The target was a DUF2958 domain-containing protein.

Target sequence: MKKTNTCARLSIEAFSALFELRSFINQSQKKVLALLMKGEEAEFFMNQLIALEKLVSSMPVTYQQDGKGDAAVVYLHYFAGGSDWYITEKDMAGGVAQAYGLAILNGDLEMAEMGYISIAELTQCGVEIDLYFKPCTLGQIKKTRGLLLEI

Starting binder: MKKELEELEFLKKELKYLRDRARDRLETGGLTFEEVEEFMSRFLELYSKFEEMEKRYKNEVKDDEVKKLIKEIEKILEELNQLFKKFAKEER

Computed backbone of the complex, before any changes:
């Protein structure tokens, strides 16, 4: 009984990536992803998880983007309902307790603010990580969301 | 408390068995990629059960005996992940 070594190797790498990301992805989403990696679009989701793990592993930690303003890069996007969290830095100690980024709650652009974001709380509340998000600058996020005004 | 410990002990035994089998097979060089996928599938199944137990027994986690068992399970989970990462790096 044989499968191509490339397919099996990709599967092993993707499942390991999912485990490495276990603190960044809520439990329900991890279960769905494990199933999707065995379905008809398995290779797509495997590659997405492998790429996401590499991104999370290499992204800056809190304070490493201080002073960049709108040139700071957003690496992760979390969402639930009308709320969005755009993460620029992960926590220095463990990656999830005190990350940093832009929070837009219930689409309220006037109350949108930069600050500490607990990824741990997001995942505990079932907030989903956006698998289709591609890193871009905070300025691009603000322009897209209509937060153009203050630099 | 005894029920929580029995369930965690059973999970620990399942994980130790999986780890020991995976280590033995990887070290003797007899595994196919399909067999490794089966090990990975079982690994993730057991990890999912562990997460469910942690969530269900959240208040009991403060008991010293439960804490110790959870730490032992977390160590075995990490050992399994490292074994599979090593296998993926060494294969073509």
């Amino acid at each position: 009984m044989k499968k191509t070594n490339t397919c099996a190797r990709l599967s092993i790498e993707a499942f390991s990536a999912l485990f490495e990301l276990r603190s960044f992805i809520n439990q329900s989403q991890k279960k769905v992803l494990a199933l999707l990696m065995k379905g008809e679009e398995a290779e797509f989701f495997m590659n997405q998880l492998i790429a996401l793990e590499k991104l999370v592993s290499s992204m800056p930690v809190t304070y490493q983007q201080d002073g960049k303003g709108d040139a700071a890069v957003v690496y992760l996007h979390y969402f639930a309902g009308g709320s969005d969290w755009y993460i620029t830095e992960k926590d220095m100690a463990g990656g999830v307790a005190q990350a940093y980024g832009l929070a837009i709650l219930n689409g309220d652009l006037e109350m949108a603010e930069m600050g500490y974001i607990s990824i741990a709380e997001l995942t505990q509340c079932g907030v989903e990580i956006d698998l289709y998000f591609k890193p871009c600058t905070l300025g691009q996020i603000k322009k897209t969301r209509g937060l153009l005004l203050e630099i | 408390m005894k029920k929580e410990l029995e369930e965690l002990e059973f999970l620990k035994k399942e994980l130790k068995y999986l780890r020991d089998r995976a280590r033995d097979r990887l070290e003797t060089g007899g595994l196919t990629f399909e067999e490794v996928e089966e090990f990975m599938s079982r690994f993730l199944e057991l990890y999912s059960k562990f997460e469910e137990m942690e969530k269900r027994y959240k208040n009991e986690v403060k008991d010293d005996e439960v804490k110790k068992l959870i730490k032992e399970i977390e160590k075995i989970l990490e050992e399994l992940n490292q074994l599979f990462k090593k296998f993926a790096k060494e294969e073509r």

All structures were modelled and all effects on binding predicted from them, not measured.

The first mutant gave the binder L44F and E52D, which were predicted to make it bind far better. In binder helix 2, L44 had rested against target F15, whereas the larger F44 also reached L18 and F19. D52 traded a salt bridge with target K31 for a hydrogen bond to Q27. Fuller coverage of the hydrophobic patch probably helped, although neither change was tested alone. This mutant became the parent.

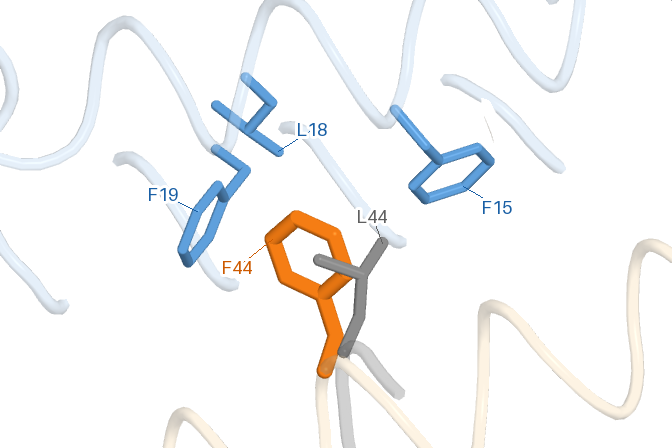
L44F beside target F15, L18 and F19, with the old side chain gray, the new one orange and target residues blue. Only one of the repeated predictions is pictured each time, with dashes for its possible hydrogen bonds; the description keeps to bonds found in a majority of the models.

Following E51G and N81Y, the binder was expected to bind about as tightly as the parent, which was kept. Glycine gave up E51's salt bridge with target K30. In binder helix 3, Y81 preserved asparagine's hydrogen bonding to target S16 and E20 while lying against both and F19. A gain there may have offset a loss at 51.

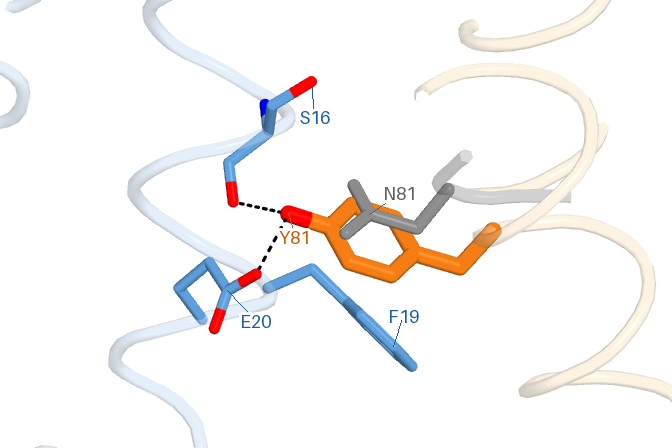
N81Y with target S16, F19 and E20.

The binder with F43Y and E51L was a far weaker predicted hit than the parent. F43 had nestled against target F19, but Y43 only grazed it, perhaps because a hydroxyl suited that nonpolar surface poorly. L51 touched target K30 without being able to pair with its charge. Binder F44 also lost target F19, so the disturbance spread beyond the changed residues.

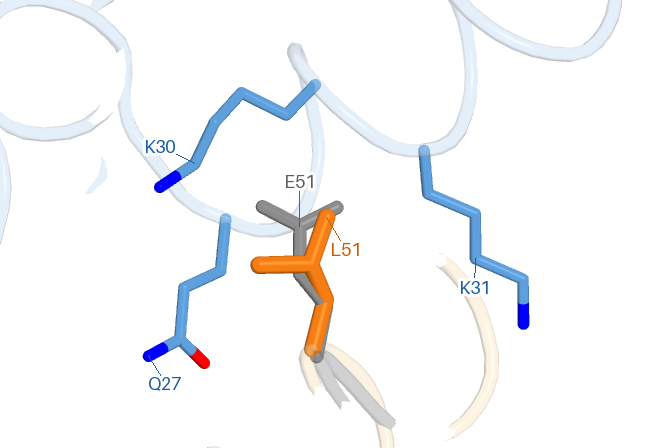
E51L near target Q27, K30 and K31, with the old binder laid onto the new pose.

For the M40F and A88D mutant, predicted affinity fell sharply. F40 kept methionine's contact with target F15 and added I12, but binder F44 again lost target F19. Late in binder helix 3, D88 formed a salt bridge with target R9 while approaching the negatively charged E13. Crowding by the new ring or repulsion between the acids could have been responsible.

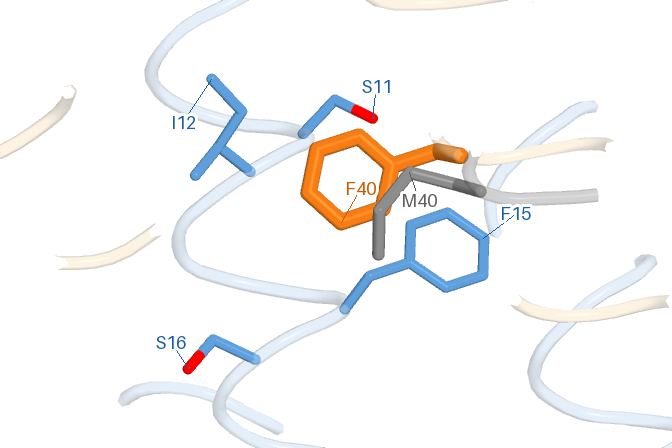
M40F among target S11, I12, F15 and S16.

Assessed next, the F44Y, E51W and F84W mutant was computed to bind far less strongly than the parent. Y44 held target F15 but lost L18 and F19, suggesting that this patch accommodated a hydroxyl badly. W51 spread over target K30, K31 and A34 at the expense of the salt bridge. Binder position 84 merely brushed target I12 with either ring.

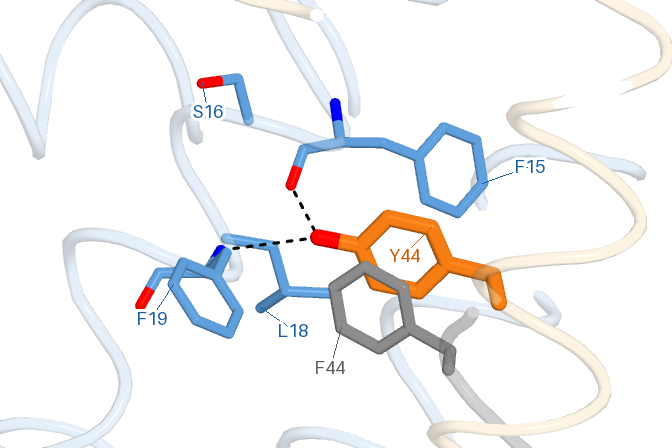
F44Y with target F15, S16, L18 and F19.

Given F84V and R92S, the binder was predicted to bind worse. V84, though smaller, made closer contact with target I12 and S16. At the binder's tail, R92 had lain against target R9, despite their like charges, and formed a salt bridge with E13; serine did neither. That loss may have mattered, but the valine's effect could not be separated from it.

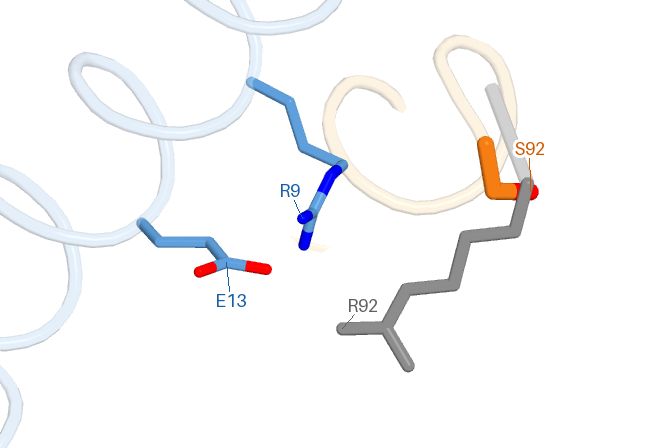
R92S beside target R9 and E13.

After K85L, F87Q and R92D, modelled binding was about as tight as before, and the parent stayed. L85 exchanged a salt bridge with target E20 for contact with S16, while Q87 leaned on target I12 as phenylalanine had. Reversing the charge at binder position 92 moved its salt bridge from target E13 to R9. This end of the binder seemed to accept alternative arrangements.

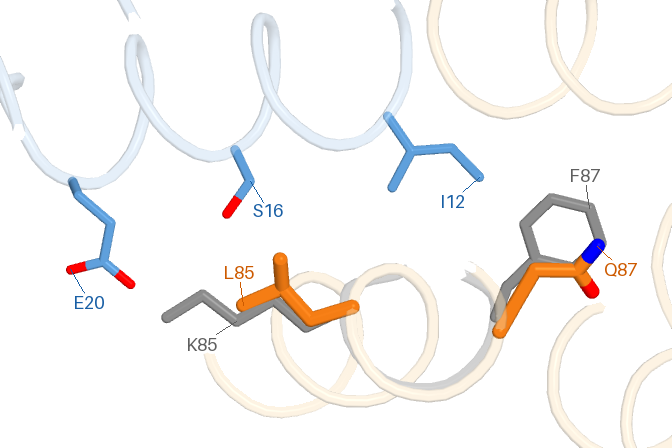
K85L and F87Q with target I12, S16 and E20.

The binder carrying S41Q, Y47F and F87W was a stronger predicted hit and became the parent. Q41 lay against target K38, to which serine had hydrogen-bonded. F47 likewise replaced a hydrogen bond to target K30 with packing, while keeping F19 and R22, and W87 stayed on target I12. Lysine has a long hydrocarbon stem, so packing against it may have served better than exposed hydrogen bonds that compete with water.

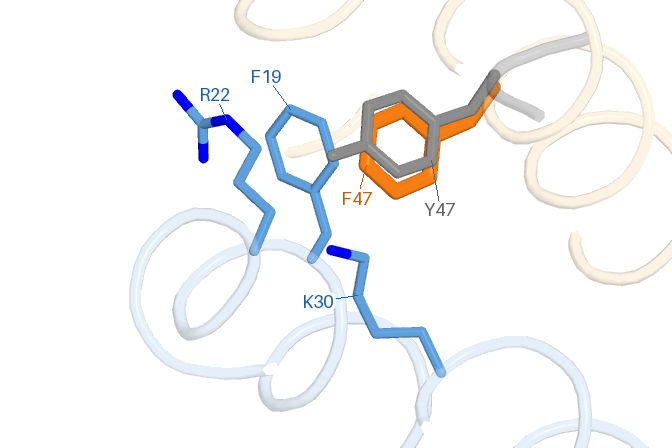
Y47F with target F19, R22 and K30.

For the E78Q and K85Y mutant, computed affinity dropped below that of the new parent. Q78 touched target F19 but gave up the salt bridge with R22, and Y85 gave up the one with target E20, scarcely reaching S16. Removing these charge pairs from binder helix 3 apparently outweighed any relief of the repulsion between binder E78 and target E20.

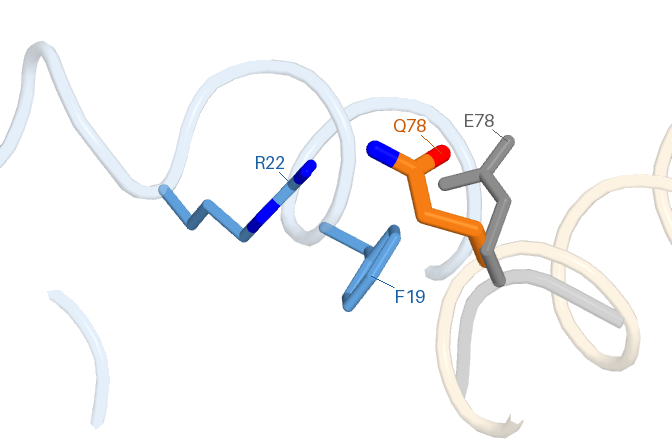
E78Q beside target F19 and R22.

When E51Y, W87E and A88T were assessed together, predicted binding was far weaker than the parent's. Y51 retained target Q27 but lost the salt bridge with K30. E87 left target I12 for a hydrogen bond to T4, and T88 pressed against target R9, I12 and E13. The new contacts evidently did not compensate, and the lost charge pair or added bulk at 88 may have contributed.

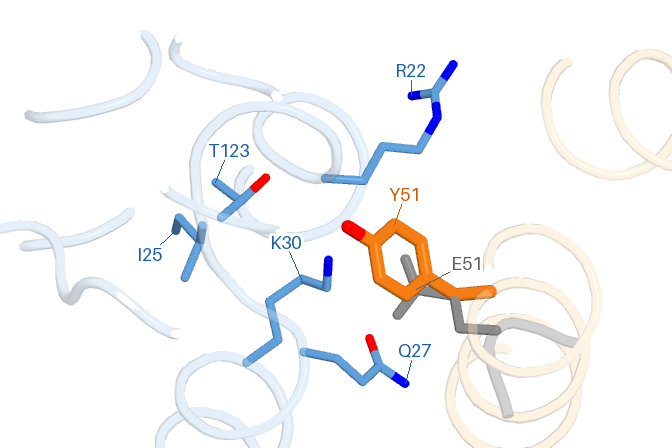
E51Y with target residues including R22, Q27 and K30.

With E51S and E78F, the binder was expected to bind worse. S51 still touched target Q27 and F78 skimmed target F19, but the salt bridges to K30 and R22 were gone. Binder F47 also slipped off target K30. The result suggested that these basic target residues preferred acidic partners.

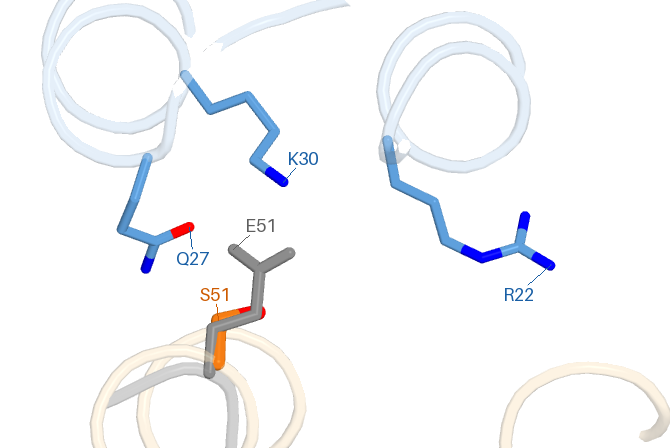
E51S near target R22, Q27 and K30.

Following E37D, Q41N and R92V, the binder was predicted to hold about as tightly as the parent, and the changes were not kept. E37 had only grazed target S11, and the shorter D37 found no lasting partner. N41 hydrogen-bonded to target K38 instead of packing against it. R92 had no stable contact in this parent and V92 hardly met target R9, so there was probably little to lose.

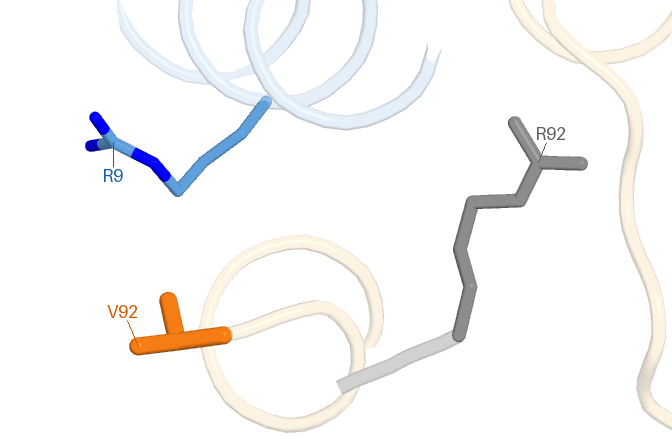
R92V near target R9, with the old binder superimposed on the new pose.

The binder with N81I and K85N was a weaker predicted hit than the parent. I81 covered target S16 and F19 but could not make asparagine's hydrogen bonds to S16 and E20. N85 hydrogen-bonded to target S16 in place of the salt bridge with E20. Leaving target E20 without either polar partner was a plausible cost.

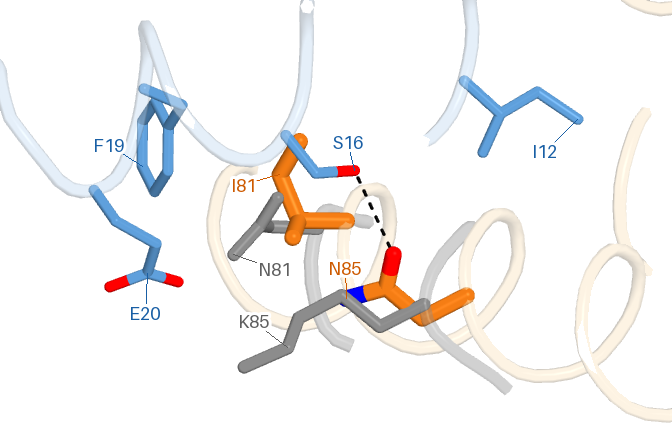
N81I and K85N with target I12, S16, F19 and E20.

For the Q82P and W87K mutant, predicted affinity rose, making it the parent. Q82 had barely reached target E20 and W87 had rested on target I12, yet neither replacement made steady contact, and binder K85 lost its salt bridge. Elsewhere, binder F33 gained target R9, and binder E34 and E37 gained target A8. Proline tends to bend or break a helix and may have shifted how the binder sat, but the local contacts did not explain the gain.

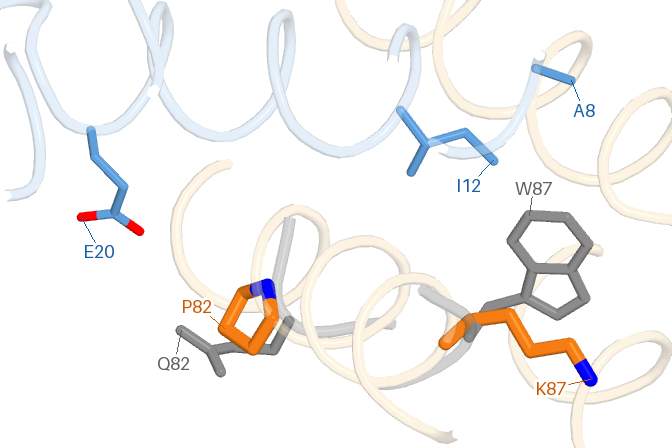
Q82P and W87K with target A8, I12 and E20.

Binding was then assessed for E37A and M40E, and was computed to be far weaker than the parent's. In this parent E37 lay along target A8, S11 and I12 and hydrogen-bonded to S11; alanine lost nearly all of that. E40 gained hydrogen bonding to target S16 but placed a charge against the hydrophobic I12 and F15, where shedding its water was probably costly.

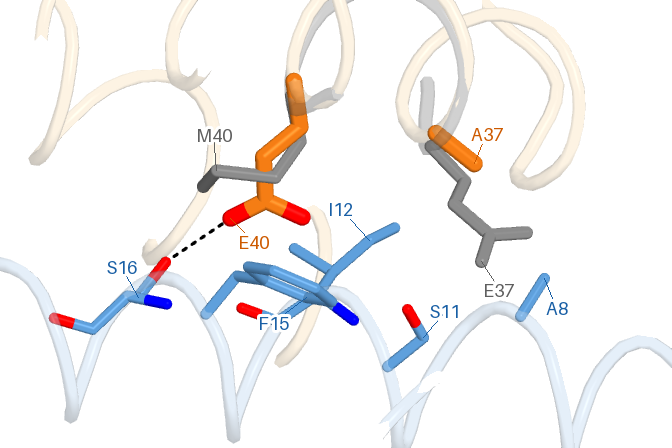
E37A and M40E among target A8, S11, I12, F15 and S16.

The best design therefore carried S41Q, L44F, Y47F, E52D, Q82P and F87K, the last by way of tryptophan. It was predicted to bind far better than the starting binder, with a confidently modelled interface.

Final binder: MKKELEELEFLKKELKYLRDRARDRLETGGLTFEEVEEFMQRFFELFSKFEDMEKRYKNEVKDDEVKKLIKEIEKILEELNPLFKKKAKEER

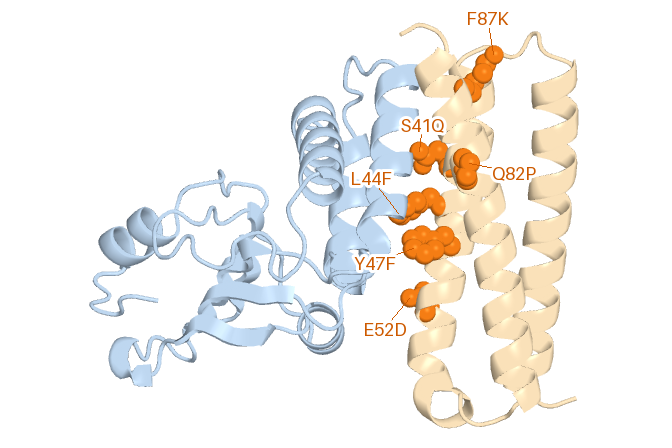
The final complex, with the target pale blue, the binder pale orange and side chains that differ from the start as orange spheres.

Overall, the predictions favored a nonpolar face on binder helix 2 covering target I12, F15, L18 and F19: valine at 36, methionine at 40 and phenylalanine at 43, 44 and 47, supported by L77 from helix 3. Around it they favored matched polar partners, with binder E51, D52 and E78 facing target K30, K31 and R22, binder E37 hydrogen-bonding to target S11, and a side chain at 81 able to hydrogen-bond to target S16 and E20. A small alanine suited binder position 88, while 41, 87 and 92 were more permissive.

The predictions disfavored mutants with tyrosine at binder position 43 or 44, a ring or negative charge at 40, or larger polar residues at 88. Those lacking the acid at 78, and all but one lacking it at 51, also fared worse. Because every mutant combined changes, each of these preferences remained an inference.